# Editing an antibody Fv against a rhodanese domain-containing protein

The target was a rhodanese domain-containing protein from Eggerthellales: MAAQIVDAQFVRSHIGKLPIIDVRPAELYDEGHIPTAINVCVADFDRYGAEEADEFSKECRRHAFTEECPIIVYCQVGRHAKQACDLLEAEGYQHLYLYLGSFDDWASDPENPIEK

The starting Fv, with heavy (H:) and light (L:) chains each numbered sequentially, was: VH: QVQLQESGPGLVKPSETLSLTCTVSGGSISSDVYIWGWIRQPPGKGLEWIGSIFHSGSTSYNPSLKSRVTISVDTSKNQFSLKMNSMTAADTAVYYCARQDPSIIYRGRRLFVPSLAYWGQGTLVTVSS VL: QSALTQPPSVSGAPGQRVAISCTGSSANFGPGNFIHWYQQLPRTAPKLLIYGNDQRPSGVPDRFSGSQSGTSASLVITGLQPEDEADYFCQSTDRRLRLKVFGTGTKVTVL

A model of the two together, with the target as the first chain:
């Protein structure tokens, strides 16, 4: 099932209520992220293959992101978040929310909280 | 406080279809957070998960029952439903609806652990001629 | 498919300690899999008792505790009370089958 596209207001209203995955490189996450987001990054999204997909899925499981739970996914501009959602769907994740505007959209509104 | 109530016939003939409805009160079935489930318990035996539905209509089913189970949602009535085809005596059970919550624990970080936090009172369905 | 294995029954006198085991396979345990426990009083619906291996929902007395190690989990009741007489079920997920799996159930009898 394709991920449902959501906007910043949806994400704002679900901080602390749903798991949020930030798939950006750790350096960008450390500079600022959506509150409660957990950083889970594929080592190289540009070399996206079966081995990278398996490693990403294992890392998600370590954070207790279960296939049946609704999960919000974002990145910097949306492209890697879309790729991450496609990978998670192939691994059986059933209720994905793709924040397509991602961190660029989030940061463009000064009323949106930023953690770290 | 959320409450769930099962309704439907208590008696179903062999080979017929069971149809049950769960009515949700004190909360909305359209929640982006909760998942709605059906579980059954044969008399004197254990619990068996049948399947779950999200308000979007997205479903997950017990593989052993998947070929004959359909779960659906009616957000306008704040209800979700179970249909189970080809009933046999082995399907005699108390049928429960339940809400799955994303419960939070801390293991160095915040984790969301789904659990069946609220249950209906159950309805006995007997399959008999 | 398979149920998690629990002893059919355990018993104890009021004030005593009882433990209920829940065992399964690596498919039911591992990173990201958590064990939940449900209490079912006679003729009532199950009630969530322990979630995430060891967490008590609000309203559950601290005499109930849970733990998990390897492919086994345990529910411990200390200071056993007459109202604890019930059936207890563990639950996890078989991730390969995408299946919620309940334990076979344990009847606790208070003597």
């Amino acid at each position: 099932m394709a991920a449902q596209i959501v906007d910043a207001q949806f994400v704002r209203s679900h901080i602390g209520k749903l798991p949020i995955i930030d798939v950006r490189p750790a350096e960008l996450y450390d500079e600022g992220h959506i509150p409660t987001a957990i950083n889970v990054c594929v080592a190289d999204f540009d070399r996206y293959g079966a081995e990278e997909a398996d490693e990403f899925s294992k890392e998600c499981r370590r954070h207790a992101f279960t296939e049946e739970c609704p999960i919000i996914v974002y990145c910097q501009v949306g492209r890697h978040a879309k790729q991450a959602c496609d990978l998670l769907e192939a691994e059986g994740y059933q209720h994905l929310y793709l924040y397509l505007g991602s961190f660029d959209d989030w940061a463009s509104d000064p009323e949106n909280p930023i953690e770290k | 406080q959320v409450q769930l109530q099962e309704s439907g016939p208590g008696l179903v003939k062999p080979s017929e279809t069971l149809s049950l409805t769960c009515t949700v009160s004190g909360g909305s079935i359209s929640s982006d957070v909760y998942i709605w489930g059906w579980i059954r318990q044969p008399p004197g035996k254990g619990l068996e998960w049948i399947g779950s539905i999200f308000h979007s209509g997205s479903t997950s089913y017990n593989p052993s029952l998947k070929s004959r189970v359909t779960i659906s949602v009616d957000t306008s009535k704040n209800q979700f439903s179970l249909k189970m085809n080809s009933m046999t005596a082995a399907d005699t059970a108390v049928y429960y609806c339940a809400r799955q919550d994303p419960s939070i624990i801390y293991r160095g970080r915040r984790l969301f652990v789904p659990s069946l936090a609220y249950w209906g009172q159950g309805t006995l369905v007997t399959v008999s001629s | 498919q398979s149920a998690l294995t629990q002893p059919p029954s355990v018993s104890g006198a009021p004030g005593q300690r009882v433990a209920i085991s829940c065992t399964g396979s690596s498919a039911n345990f591992g990173p990201g899999n958590f064990i939940h426990w449900y209490q079912q009083l006679p003729r009532t619906a199950p009630k969530l008792l322990i979630y995430g291996n060891d967490q008590r929902p609000s309203g559950v007395p601290d005499r109930f505790s849970g733990s998990q190690s390897g492919t086994s989990a345990s529910l411990v009741i200390t200071g056993l009370q007459p109202e604890d007489e019930a059936d207890y079920f563990c639950q996890s997920t078989d991730r390969r089958l995408r299946l919620k799996v309940f334990g076979t159930g344990t009847k606790v009898t208070v003597l």

All structures and binding effects described here were computed, not measured.

## Step 1: L:R95→E/L:R96→G

In the model, L:R95→E/L:R96→G appeared to leave the antibody better at binding. In CDR-L3, L:R95 had formed a salt bridge with target E67 but also pressed against the like-charged target R61. L:E95 made no steady contact, and L:G96, replacing an unengaged arginine, only grazed R61. Elsewhere, the H:T59 backbone gained a hydrogen bond to target Q94. Relief of repulsion was a plausible explanation, although L:R98 now sat near R61. Both edits were kept.

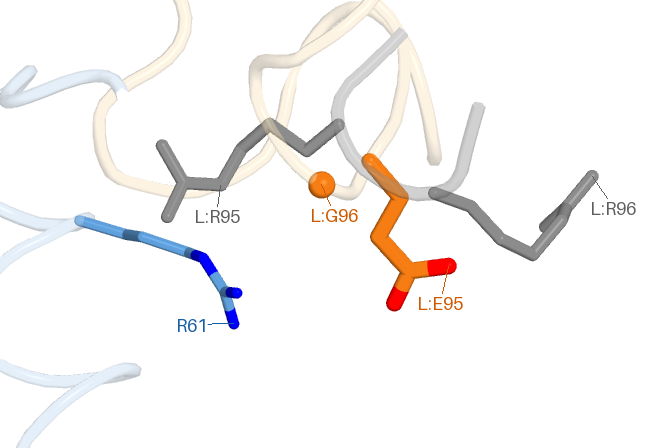
L:R95→E/L:R96→G near target R61, with the old binder laid onto the new pose, old side chains gray, new ones orange and the target blue. Dashes in these pictures mark polar contacts in a single prediction; the text goes by what most predictions agree on, which may be fewer bonds.

## Step 2: H:F112→Y/L:P31→F

Under H:F112→Y/L:P31→F, the interface was predicted to become much weaker. H:F112, in CDR-H3, had rested on target K17, L18 and P19. Tyrosine hydrogen-bonded to the L18 backbone but lost K17. In CDR-L1, L:P31 had lain against target R62, whereas phenylalanine only brushed target R61. Either edit could have been responsible, and neither was kept.

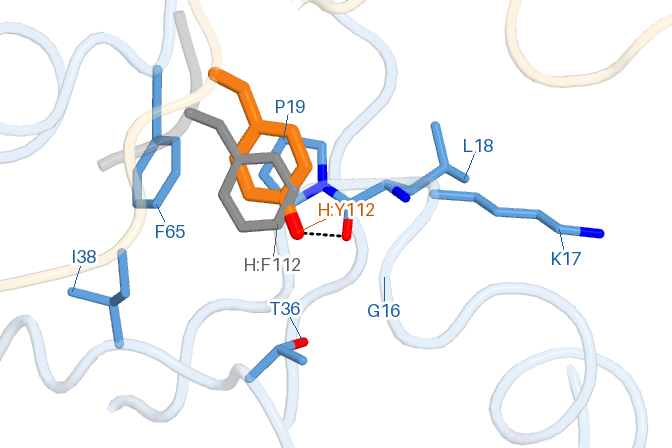
H:F112→Y among target G16, K17, L18, P19, T36, I38 and F65.

## Step 3: H:D32→Y/H:P114→F

Next to the best design so far, the H:D32→Y/H:P114→F variant was predicted to bind far worse. H:D32, in CDR-H1, had sat against target F10 and Y97 and hydrogen-bonded to the latter, while H:P114, in CDR-H3, had met target C69. The variant could not be placed with confidence, so its contacts were unknown. Two added rings may have crowded the interface. The pair was dropped.

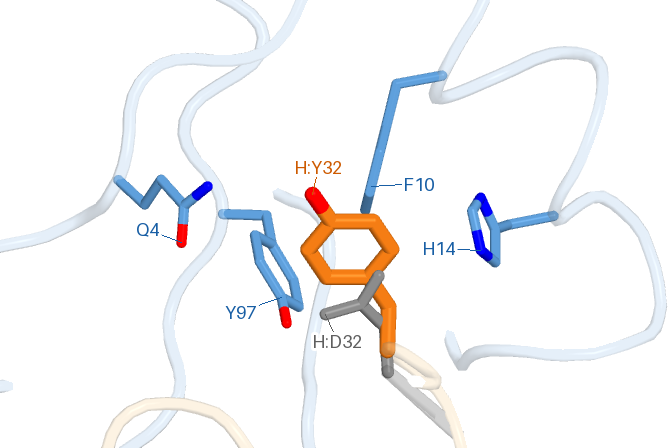
H:D32→Y with target Q4, F10, H14 and Y97.

## Step 4: H:F54→H/H:R110→Q

With H:F54→H/H:R110→Q, the computed affinity fell sharply. In CDR-H2, H:F54 had covered target P70 and H95, and the more polar histidine traded that packing for a hydrogen bond to target Y97. In CDR-H3, glutamine retained little of the arginine's contact with target T36. Hydrogen bonds from H:T59 and H:S60 to target Q94 also disappeared. Lost packing at either site could have mattered, and both edits were discarded.

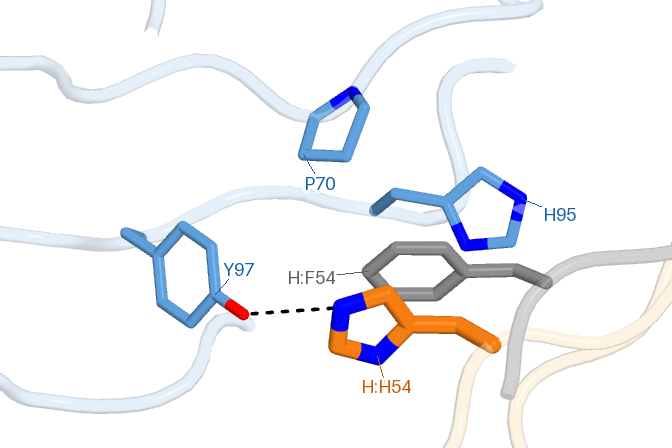
H:F54→H beside target P70, H95 and Y97.

## Step 5: H:S52→D/H:R109→S

The predicted effect of H:S52→D/H:R109→S on binding was strongly unfavorable. H:S52, in CDR-H2, had just reached target E68, so aspartate put one negative charge beside another. In CDR-H3, H:R109 had lain against target H63, which the short serine scarcely reached. Repulsion and lost packing were both plausible costs. Neither edit was retained.

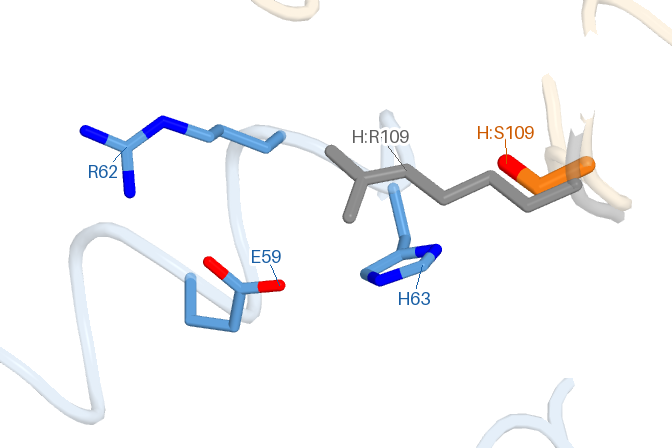
H:R109→S near target E59, R62 and H63.

## Step 6: H:S56→H/L:F34→Q

As modelled, H:S56→H/L:F34→Q left the antibody worse at binding. H:S56, in CDR-H2, had grazed target H95, and histidine settled against target M1. In CDR-L1, L:F34 had covered target A64, but glutamine found no lasting partner. An alanine methyl group suits a nonpolar neighbor, so losing the ring may have outweighed the new contact. The pair was set aside.

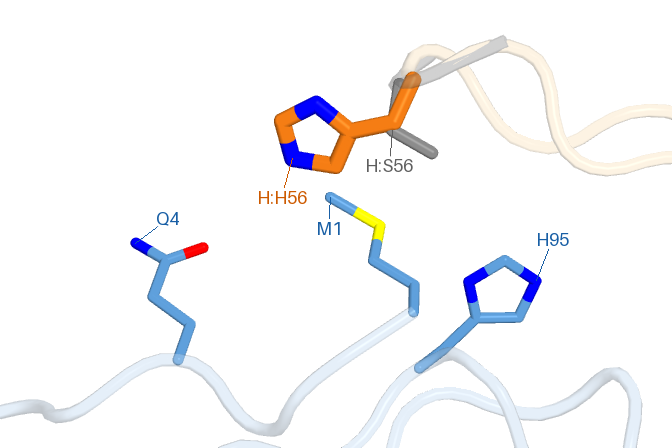
H:S56→H with target M1, Q4 and H95.

## Step 7: H:H55→S/H:V113→W

Under H:H55→S/H:V113→W, the interface was expected to weaken greatly. Both original residues had made only glancing contact, H:H55 in CDR-H2 with target Y97 and H:V113 in CDR-H3 with target A64. No reliable pose emerged, so new contacts could not explain the result, though tryptophan may have needed more room than was available. Both edits were dropped.

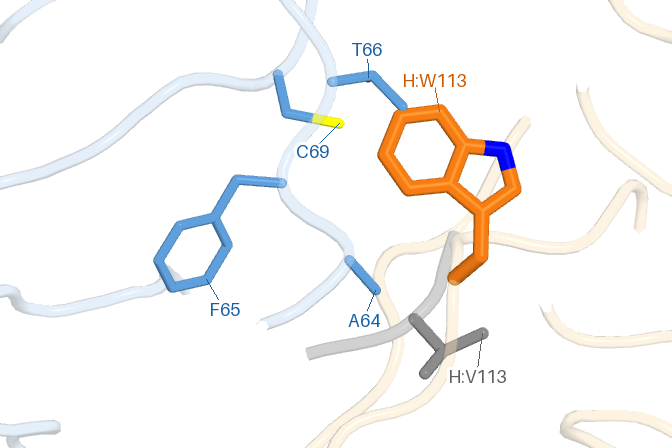
H:V113→W near target A64, F65, T66 and C69, with the variant laid onto the earlier design's pose.

## Step 8: H:S58→N/L:R98→L

Compared with the best design so far, the H:S58→N/L:R98→L variant was predicted to bind worse. In CDR-H2, asparagine replaced serine's faint contacts with packing against target M1 and H95 and a hydrogen bond to the target Q94 backbone. In CDR-L3, leucine removed a like charge near target R61, but also a salt bridge to target E67 and a hydrogen bond to the target E91 backbone. That arginine's attractions may have been worth more than its repulsion cost. Neither edit was kept.

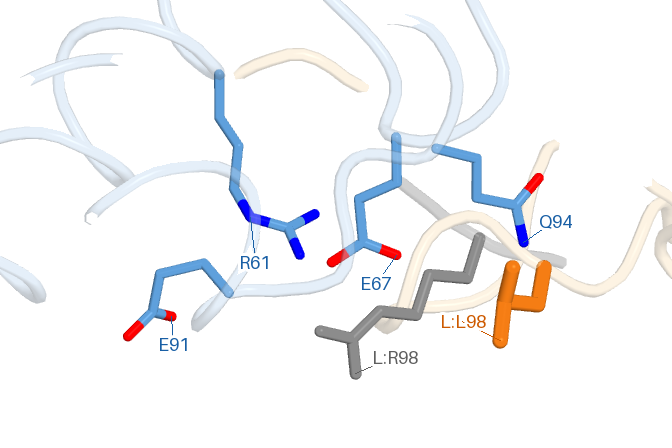
L:R98→L among target R61, E67, E91 and Q94.

## Step 9: H:I104→L/L:L97→G

With H:I104→L/L:L97→G, the predicted affinity rose. H:I104, in CDR-H3, had hardly reached target G16, whereas the differently branched leucine rested on target T36. In CDR-L3, L:L97 had pressed against target R61, while glycine merely skimmed target T66. L:R98 also no longer sat close to R61. Better heavy-chain packing or a more relaxed light-chain loop could have accounted for the gain. Both edits were carried forward.

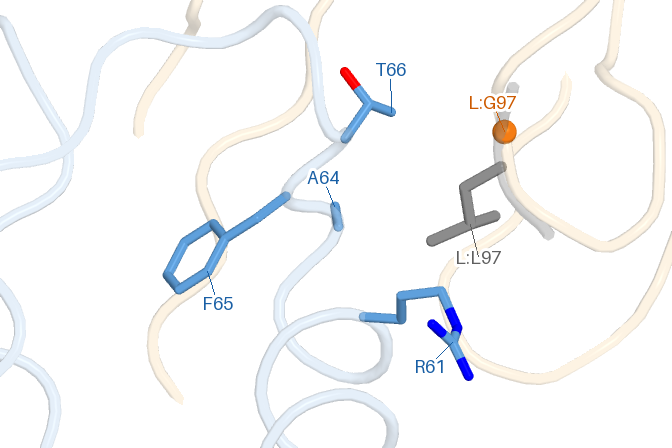
L:L97→G near target R61, A64, F65 and T66.

## Step 10: H:S58→F/H:P102→Y

The computed effect of H:S58→F/H:P102→Y on binding was unfavorable. In the best design so far, H:S58 hydrogen-bonded to target Q94 and H95. Phenylalanine lay against both without those bonds, and H:T59 and H:S60 lost theirs to Q94. In CDR-H3, H:P102 had grazed target K17, while tyrosine leaned on target C69 and P70. The added aromatic contact apparently did not repay the extra bulk or lost bonds. The pair was discarded.

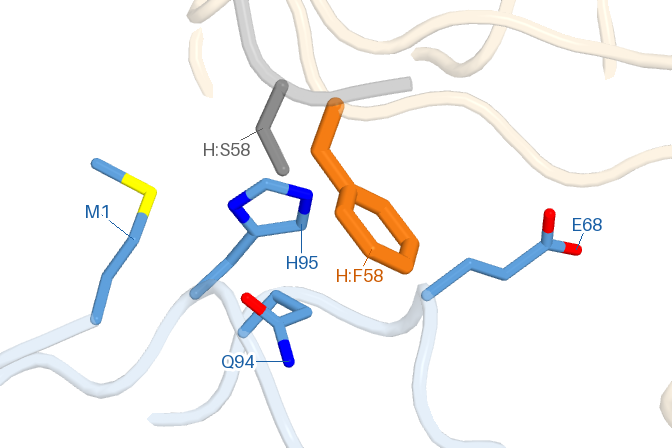
H:S58→F with target M1, E68, Q94 and H95.

## Step 11: H:S58→T/H:P114→R

In the model, H:S58→T/H:P114→R appeared to improve binding. Threonine nestled against target Q94 and H95 without serine's hydrogen bonds, and H:T59 and H:S60 again lost theirs to Q94, suggesting that these bonds were dispensable. Arginine exchanged proline's packing against target C69 for light contact with target L18, C69 and P70. The contacts did not readily explain the gain, and neither edit could be credited alone. Both were kept.

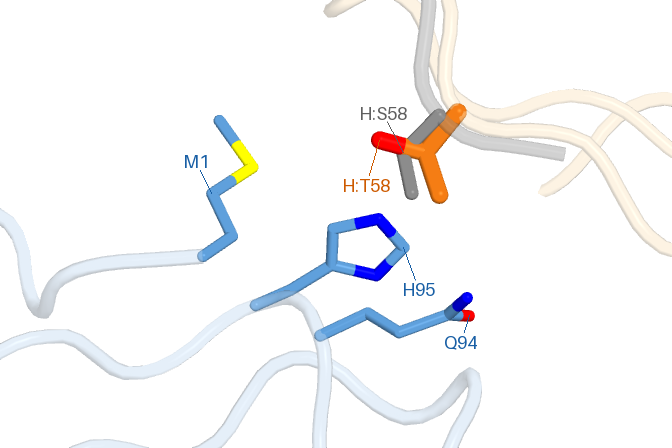
H:S58→T beside target M1, Q94 and H95.

## Step 12: H:R110→P/L:G96→R

Under H:R110→P/L:G96→R, the predicted interface stayed about as strong as before. H:R110 had lain against target T36 and I38, hydrogen-bonded to target A37 and H63, and formed a salt bridge with target E115. Proline retained only T36, and H:R109 lost its salt bridge to target E59. The restored L:R96 paired with target E67, which may have offset these losses. With no clear gain, the edits were not adopted.

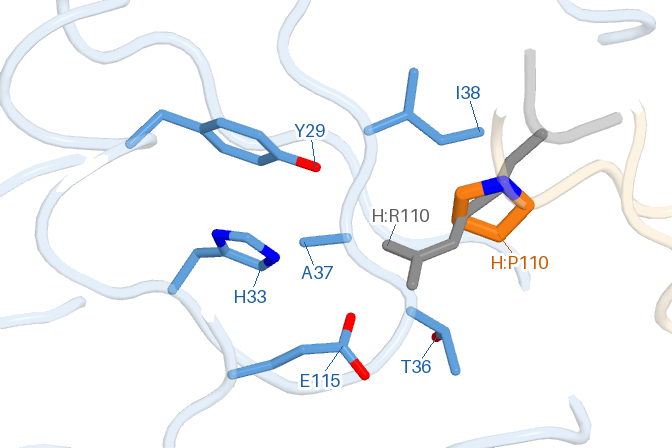
H:R110→P among target Y29, H33, T36, A37, I38 and E115.

## Step 13: H:R109→L/H:F112→L

Next to the best design so far, the H:R109→L/H:F112→L variant was expected to bind far worse. H:L109 met target I38 but gave up the salt bridge to target E59 and the packing against target H63. H:L112 still touched target G16, L18 and P19 and added K17, yet lost the backbone-to-backbone hydrogen bond with H63. Nonpolar contact alone seemed insufficient to seat this loop. Neither edit was retained.

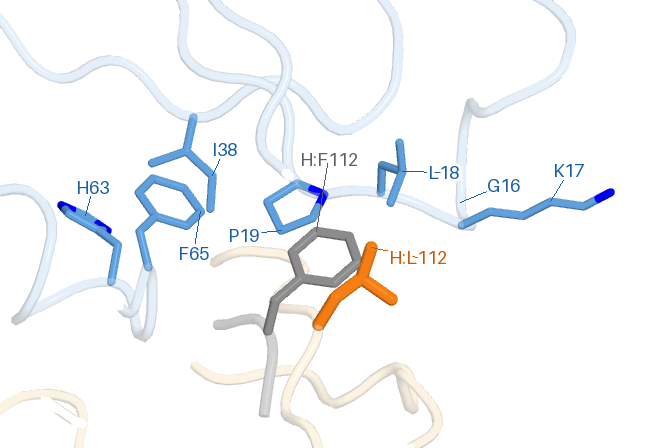
H:F112→L among target G16, K17, L18, P19, I38, H63 and F65.

## Step 14: H:S103→K/H:F112→Y

With H:S103→K/H:F112→Y, the modelled affinity fell. Neither serine nor lysine at H:103, in CDR-H3, contacted the target steadily. H:Y112 kept target L18, P19 and the H63 backbone bond, lost G16, and added I38, F65 and a hydrogen bond to the L18 backbone. Burying a hydroxyl among mostly nonpolar residues may have cost more than it returned, although an indirect effect of lysine remained possible. Both edits were dropped.

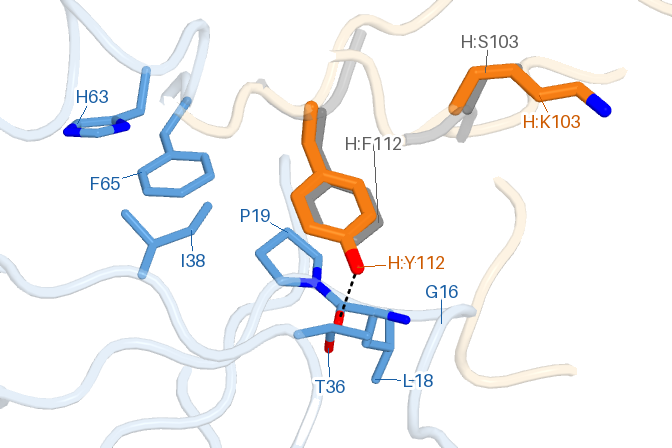
H:S103→K/H:F112→Y with target G16, L18, P19, T36, I38, H63 and F65.

## Step 15: H:F54→L/H:F112→Y

The predicted effect of H:F54→L/H:F112→Y on binding was strongly unfavorable. Tyrosine made the same contacts as in step 14, plus a hydrogen bond to target T36. H:L54 met target P70 and H95 as phenylalanine had, while H:Q100 lost its hydrogen bond to target E68. The larger drop than in step 14 suggested that a flat ring suited H:54 better than a branched chain. The pair was not kept.

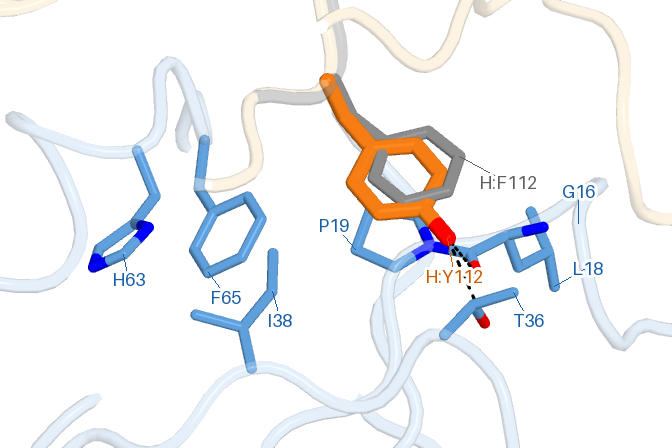
H:F112→Y among target G16, L18, P19, T36, I38, H63 and F65.

## The resulting design

The best design overall came from step 11 and was predicted to bind far better than the start. It carried H:S58→T/H:I104→L/H:P114→R and L:R95→E/L:R96→G/L:L97→G.

Its sequence was: VH: QVQLQESGPGLVKPSETLSLTCTVSGGSISSDVYIWGWIRQPPGKGLEWIGSIFHSGTTSYNPSLKSRVTISVDTSKNQFSLKMNSMTAADTAVYYCARQDPSLIYRGRRLFVRSLAYWGQGTLVTVSS VL: QSALTQPPSVSGAPGQRVAISCTGSSANFGPGNFIHWYQQLPRTAPKLLIYGNDQRPSGVPDRFSGSQSGTSASLVITGLQPEDEADYFCQSTDEGGRLKVFGTGTKVTVL

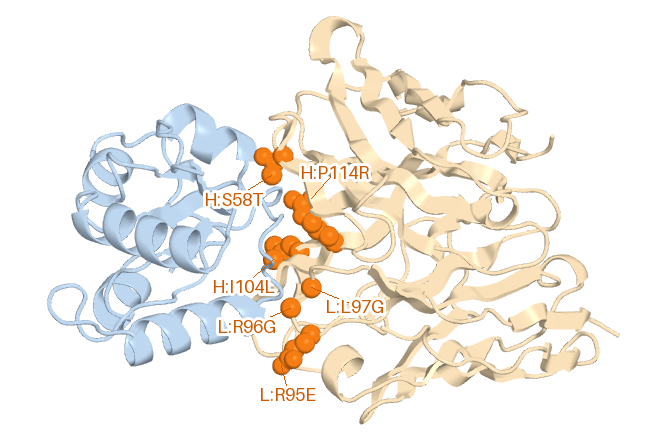
The final complex, with the target pale blue, the binder pale orange and side chains that differ from the start as orange spheres.

## What this target wants from a binder

The predictions favored phenylalanine at H:112 against target G16, L18 and P19, at H:54 against target P70 and H95, and at L:34 against target A64. They also favored keeping H:D32 by target F10 and Y97, with modestly sized side chains elsewhere: threonine at H:58 by target Q94 and H95, and leucine at H:104 by target T36. Because edits came in pairs, each single-position preference remained an inference.

Positive charge was favored where it met an acid, with H:R109 at target E59 and L:R98 at target E67. The unedited L:K100 likewise paired with target E68. H:R110 reached target E115, though proline was tolerated there alongside a restored L:R96. Near target R61, the predictions favored a less positive, less bulky CDR-L3.

They argued against an acid beside target E68, tyrosine or leucine at H:112, and new large aromatics at H:32, H:58, H:102, H:113 or H:114. Overall, they favored preserving the existing rings and matching local charge over simply adding contacts.